# Sequence variants of a minibinder against fructosamine kinase

Target, fructosamine kinase from the Bacteroidota/Chlorobiota group: MPSDSRFQRLEPLTGTITRTRPIGGGDTSQAARIEASGGTFLAKWNAGPGGDSFEAEAEGLAALREAAHASGAELLVPEPLLAVNRAPEAEGLLLLPWIEPGDPTPGDWRRFGRALATLHRAEPPEAQTAGASGAYGWHADNWIGSKPQHNGWLNDWPTFFGERRLLAQAEVVRASGSVSGAGADAWQAEWDGPLARLVARLPEILPARPHPSVLHGDLWAGNALAASGGRFALIDPAVYVGDREADLAMTELFGSFAPAFYEGYREAWPLAPGYAARREVYNLFHRINHLTHGPGYAQGVAAVLAQFE

Starting binder, 64 residues: MKLEIYVRKSPFGGYGKEPIPSRLLSILFLFLKYSPFSDDDDVRSLYLLDDDGVPWFFFVRKIR

Folding the sequences together gives this model.
Amino acid sequence: MPSDSRFQRLEPLTGTITRTRPIGGGDTSQAARIEASGGTFLAKWNAGPGGDSFEAEAEGLAALREAAHASGAELLVPEPLLAVNRAPEAEGLLLLPWIEPGDPTPGDWRRFGRALATLHRAEPPEAQTAGASGAYGWHADNWIGSKPQHNGWLNDWPTFFGERRLLAQAEVVRASGSVSGAGADAWQAEWDGPLARLVARLPEILPARPHPSVLHGDLWAGNALAASGGRFALIDPAVYVGDREADLAMTELFGSFAPAFYEGYREAWPLAPGYAARREVYNLFHRINHLTHGPGYAQGVAAVLAQFE
Amino acid sequence: MKLEIYVRKSPFGGYGKEPIPSRLLSILFLFLKYSPFSDDDDVRSLYLLDDDGVPWFFFVRKIR
């Protein structure tokens, strides 16, 4: 294969590249599997519009890896080798070790559930909360997909979720431009009232001070890779400290993880009554986030807002 | 070209000045050539993992 100039710059880190192979048909970034004298790697680069935060992704992976190690959670988190954000005349690049996919057994799923509960139950490492002015948040804003995620620290969880998640993401979507109806850019003005009323009710729905957990932040099936050897790898995080149930809620939004995952999680840390309602509130953030992907997401937003009227 | 180079070795640490291994410095300069400075854009940042598995977060400013 002829070398692409973007990949030639990786050779100080990979060794001589012998093969590159495109991976998937991503919408916001491109990726390739890199075979080189130093091993096998995943390279990502930015093409087209969207989030441009490979440095933030590397920082989040490093933090998640540290939290998994400190807690003893049996999770894999790839350790980035290079990250550089896009500049006006230069592509962004991210270099990760390649994780070989495997076929998970129900036992592997159960261990994954227990491992995630272990991560969530642990106290966040002091390095990740040093200088924090609240229990929930992160030391910097980051990205969830192509959109900003606002992480200013707060001590009251319903206030954090209402202001930093629901209202903030609604404003991000509203500011991306509007069209009539439920189109990709569309925020519906008729949702402003119901959303404000739901946010005012969050102290009655969400716990005031849940255990502060290090969260993956974007934990759907595409971001949990079953690796060879029976462990799961967490990839593409949007890390922050919050209520563990926000991570669990997202595992159910675009289909569910295997039943054994939930069995393992609940064995290690049972859920409190009322989770089903809290799940819908937590997933409203992700439904709002996805409005810019097309009209199919507007129905979900409207349904959650109606549920809580 | 004159540069100020600051580093942190943790995502949560503060930036400071430290001796930089020559291999990392070579890689840093390779990527700075890839993304040249302009009159309106005089900073760059970059993450590298060194041979001992230690992360390096670089913040580089062009001196005007």

The site centers on the target's strand L81–V84, flanked by a helix carrying E55, E59 and E66 and another carrying R9, P12 and L13. The binder's second strand pairs with the target strand, while its first helix and a loop reach the flanks.

Each effect described rests on a rating of a modelled interface, so structures and outcomes alike are computed, not measured. Every step mutates the working design, the best binder so far, and is compared with it.

Step 1. In the binder's second strand, R44 grazes target A87, while Y47 lies against target A58 and P80–A83 and hydrogen-bonds to the backbone there. Suppose R44E and Y47Q are present. Does the design become a poorer binder? Prediction: Yes, a far poorer one. The model cannot place it reliably. Loss of the tyrosine's packing is a plausible cause, though the mutations are not separated.

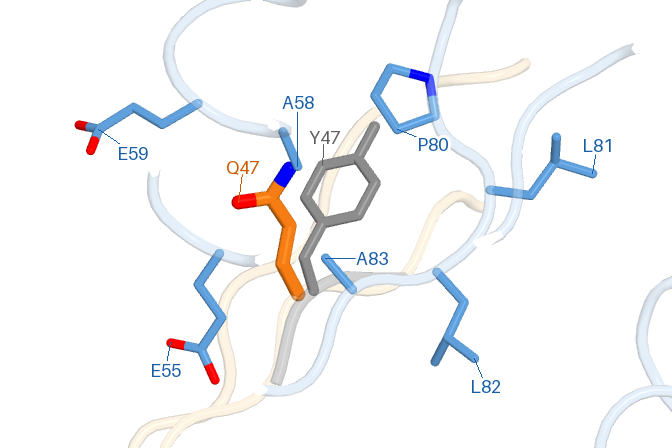
Y47Q laid onto the earlier pose near target A58 and P80–A83, with the old side chain gray, the new one orange and target residues blue. Here and below, any dashes link polar atoms that lie close in one sampled model; the text goes by what most predictions agree on, which may be fewer bonds.

Step 2. Y47R alone replaces the same ring, seated against target A58 and P80–A83. If the working design acquires it, which way does binding move? Prediction: Steeply downward. Again no dependable pose emerges. This largely nonpolar patch probably suits an aromatic ring better than a flexible polar or charged chain.

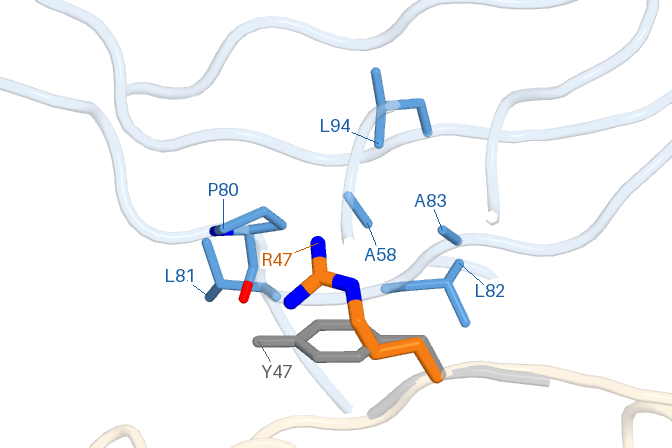
Y47R laid onto the earlier pose beside target A58, P80–A83 and L94.

Step 3. Y34, in the binder's first helix, contacts target R9 and A90 and hydrogen-bonds to R9 and the E91 backbone. The binder's strand residue L46 touches target L82 and V84. Are Y34S and L46F tolerated without loss of affinity? Prediction: Yes, with affinity about unchanged, and neither is kept. Serine retains packing and hydrogen bonding with target R9. Binder F46 touches only target V84, which binder F31 now also reaches. The changes may each be mild, or may offset one another.

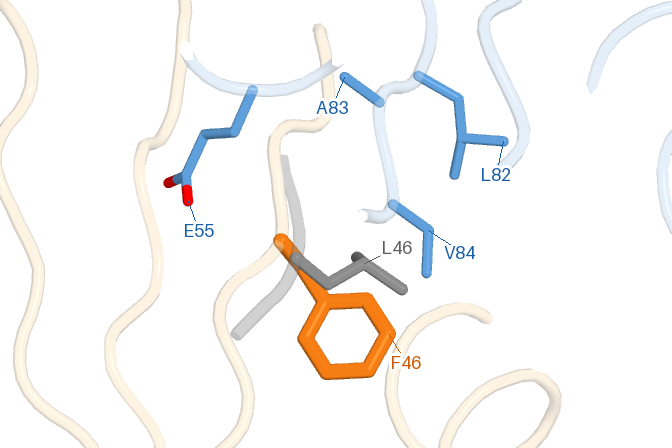
L46F with target E55, L82, A83 and V84.

Step 4. S35, in a binder loop, only brushes target A87 and A90. Is binding diminished in the S35A variant? Prediction: No, it is enhanced, and S35A joins the working design. Alanine makes the same faint contact, so the contacts do not explain the gain. A small nonpolar group may simply sit better beside these alanines.

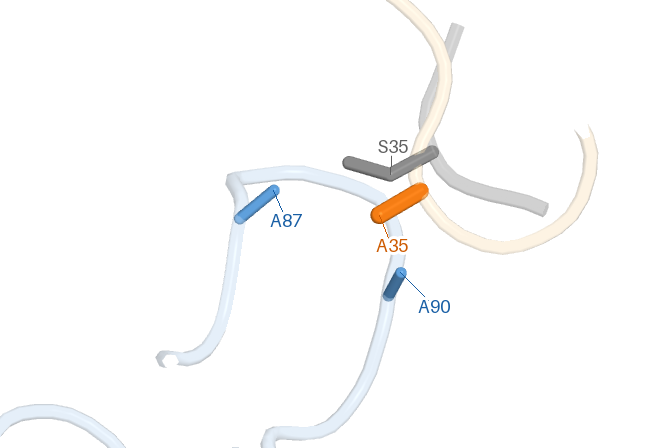
S35A beside target A87 and A90.

Step 5. Binder Y34 now rests on target R9, and binder A35 skims target A87 and A90. Suppose Y34Q and A35F are added. Is the result a poorer binder? Prediction: Yes, a much poorer one. Glutamine still meets target R9, and phenylalanine presses on target V84, A87 and A90. Binder I27 gains target L13, while binder F31 loses target L93. The new bulk may shift the helix, or the tyrosine may be missed.

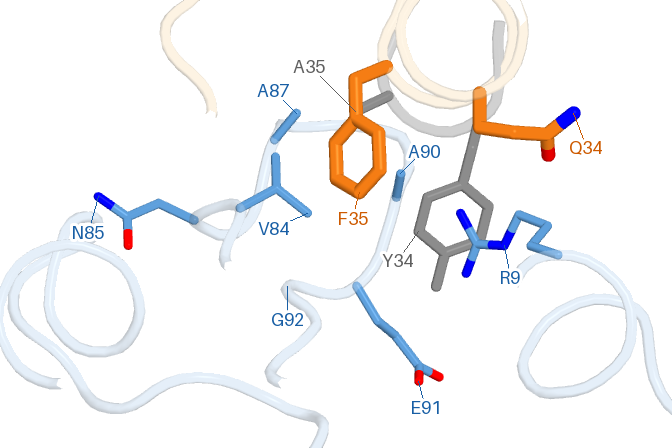
A35F and Y34Q among target R9, V84, A87 and A90.

Step 6. In the binder's second strand, V43 has no lasting partner, and L46 touches target L82 and V84. With V43E and L46F, which way does binding move? Prediction: Upward, and both are carried forward. The glutamate finds no steady contact, and the phenylalanine keeps target V84. Binder I27 gains target L13, and binder Y34 regains target A90 and the E91 backbone. Binder F31 and L48 lose target L93 and L13, respectively. A small resettling of the helix may help, but neither mutation can be credited alone.

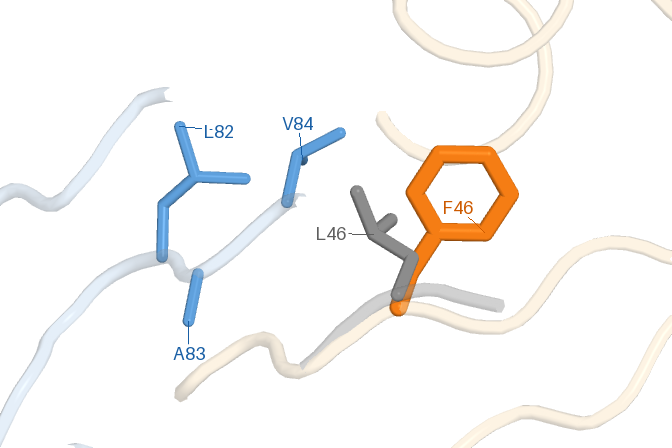
L46F against target L82, A83 and V84.

Step 7. The binder's loop residue F12 nestles among target A63, A127, Q128, W138 and H139, and its helix residue R23 hydrogen-bonds to the backbone of target P12. Are F12Q and R23F tolerated without loss of affinity? Prediction: No, much affinity is lost. The variant has no trustworthy placement. Losing the loop's aromatic anchor, the arginine's hydrogen bond, or both could account for this.

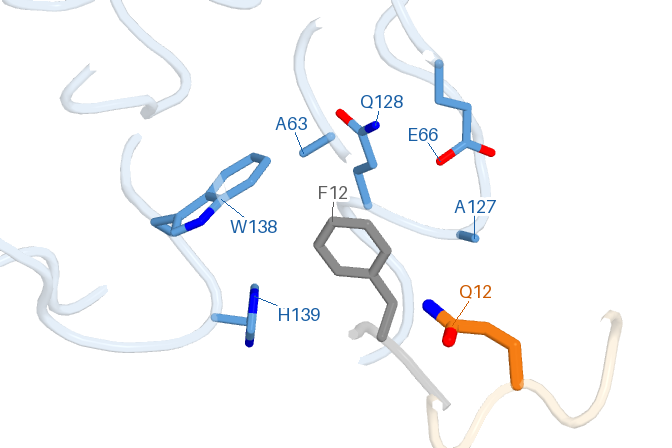
F12Q laid onto the earlier pose near target A63, A127, Q128, W138 and H139.

Step 8. Binder Y34 touches target R9, A90, L93 and the E91 backbone, and the binder's strand residue S45 hydrogen-bonds to target E55. Is binding diminished with Y34K and S45E? Prediction: Yes, greatly. No convincing complex forms in the model. Repulsion is a reasonable inference, since lysine would sit near target R9 and glutamate near target E55.

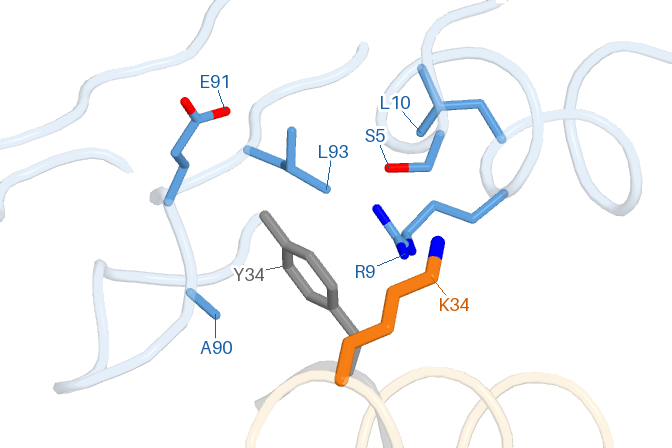
Y34K laid onto the earlier pose by target R9, A90, E91 and L93.

Step 9. P11, in a binder loop, leans on target E59. Suppose P11Q is present. Does the design bind more poorly? Prediction: Yes, far more poorly. Its position on the target becomes uncertain. Proline restricts the backbone, so it may hold the loop in the shape that presents the neighboring F12 to the target.

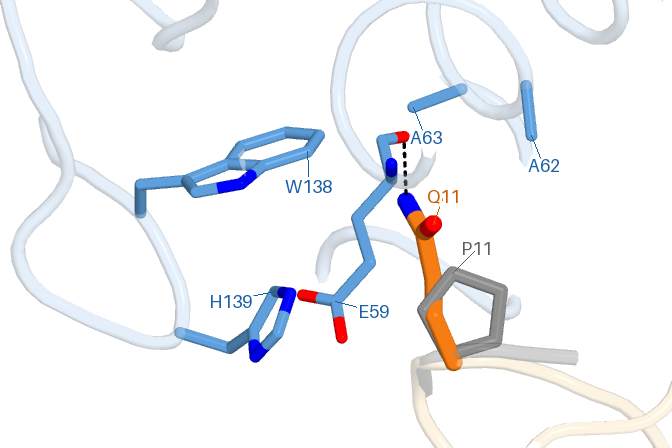
P11Q with target E59, A62, A63, W138 and H139.

Step 10. The binder's helix residue F31 covers target R9 and L82. Its strand residue L49 touches target E79 and L81, pairing backbones with the latter. If the working design acquires F31L and L49F, where does binding go? Prediction: Sharply downward. There is no reliable pose to inspect. Both positions stay hydrophobic, so shape is the likely issue: leucine may underfill one site, or phenylalanine crowd the other.

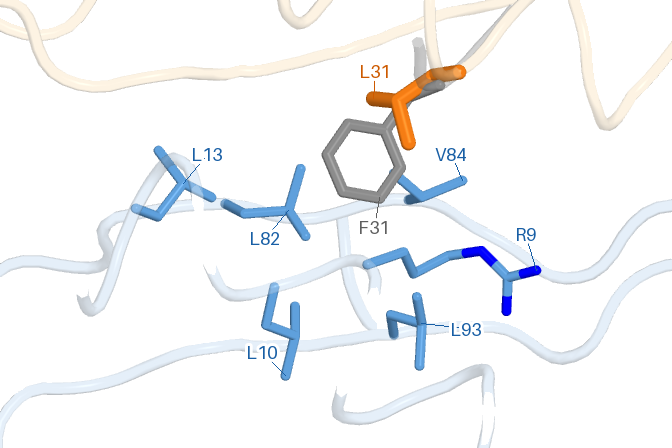
F31L laid onto the earlier pose facing target R9, L13, L82 and L93.

Step 11. R8, in the binder's first strand, forms a salt bridge with target E59, and binder S45 hydrogen-bonds to target E55. Are R8K and S45N tolerated without loss of affinity? Prediction: No, affinity falls. Lysine has no steady partner, asparagine touches target E55 without the hydrogen bond, and binder L30 leaves target P12. These polar contacts seem to depend on reach and geometry, which even conservative mutations alter.

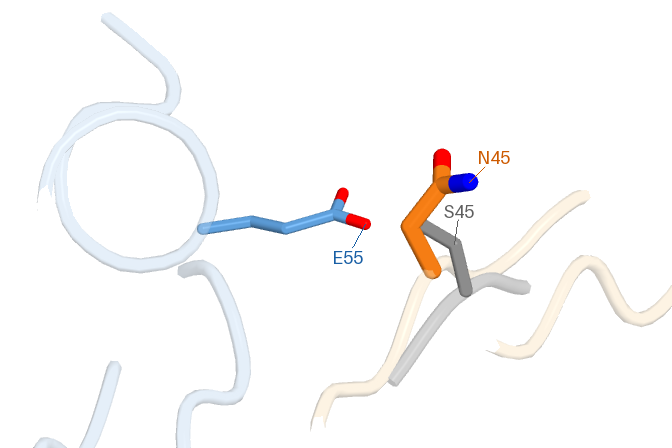
S45N next to target E55.

Step 12. On the binder's helix, R23 bonds to the backbone of target P12, while Y34 meets target R9, A90, E91 and L93. Is binding diminished with R23W and Y34R? Prediction: Yes, severely. Tryptophan makes no lasting contact, the new arginine lies against the like-charged target R9, and binder L30 loses target P12. Repulsion and the missing hydrogen bond may both contribute.

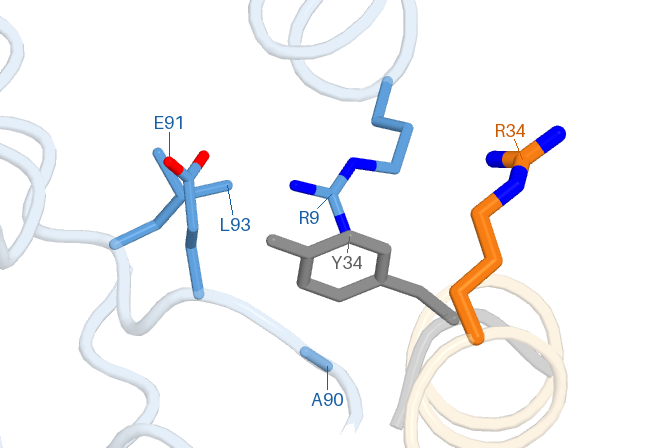
Y34R near target R9, A90, E91 and L93.

Step 13. The binder's loop residues G14 and D41 have no steady contact with the target. Suppose G14K and D41N are present. Is this a poorer binder? Prediction: No, a far better one, and both mutations are kept. Neither new side chain holds on to the target. Binder S10, however, gains a hydrogen bond to target E66, and binder P11 gains target A62 and A63. Binder F12 gives up target Q128 and H139, and binder L30 loses target P12. Replacing glycine may reshape the loop, and a more positive net charge may suit this acidic site, but the contributions cannot be separated.

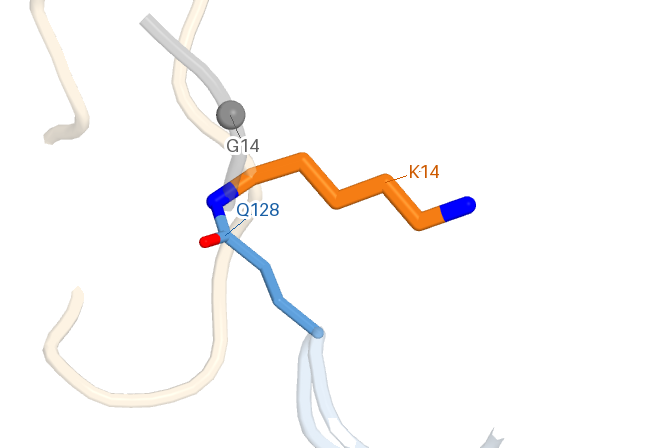
G14K with target Q128.

Step 14. The binder's loop residue K9 grazes target E66, and binder F31 rests on target R9 and L82. With K9T and F31L, which way does binding move? Prediction: Far downward. Threonine has no steady contact, and leucine keeps target L82 but not R9. Together with step 10, this suggests that the ring matters, although F31L is never tested alone.

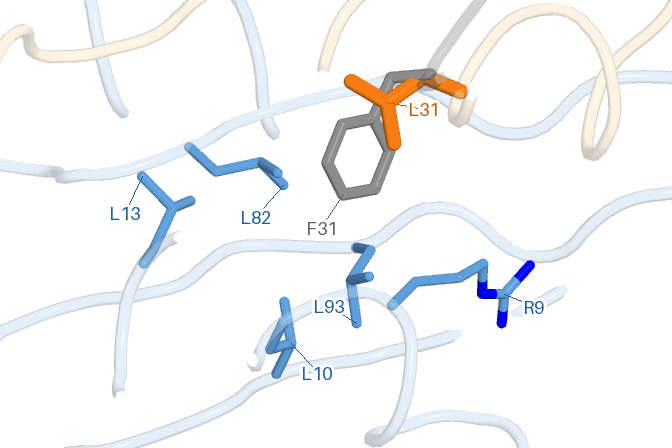
F31L among target R9, L10, L13, L82 and L93.

The best design overall comes from step 13. It carries G14K, S35A, D41N, V43E and L46F, has a confidently modelled interface, and is predicted to bind far better than the start.

Final binder: MKLEIYVRKSPFGKYGKEPIPSRLLSILFLFLKYAPFSDDNDERSFYLLDDDGVPWFFFVRKIR

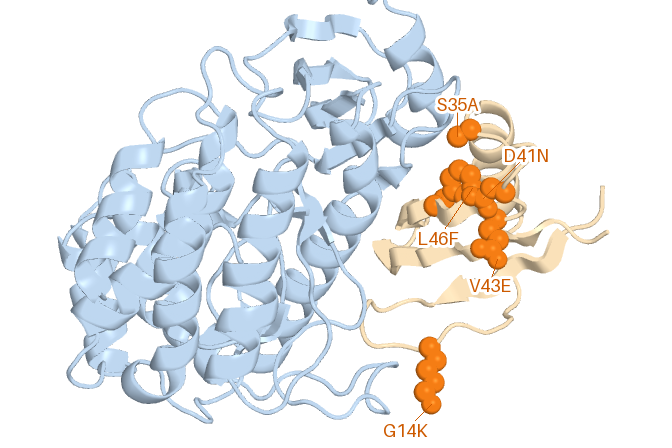
The final complex, with the target pale blue, the binder pale orange and side chains that differ from the start as orange spheres.

The predictions favor a binder strand whose Y47 and L49 pair with the backbone of target A83 and L81, with hydrophobic side chains at binder positions 46, 48 and 49. Single mutations give the clearest support to tyrosine at 47, proline at 11 and alanine over serine at 35. Paired mutations suggest keeping the binder's aromatic F12 and F31, its R8 and S45 for target E59 and E55, and its R23 for the backbone of target P12. Tyrosine fits binder position 34, though serine is tolerated alongside L46F. The pairs G14K with D41N and V43E with L46F are also favored, apparently in part by adjusting contacts elsewhere.

The predictions disfavor arginine at binder position 47 and glutamine at 11. With less certainty, they also argue against bulk at 35, positive charge facing target R9 and negative charge facing target E55.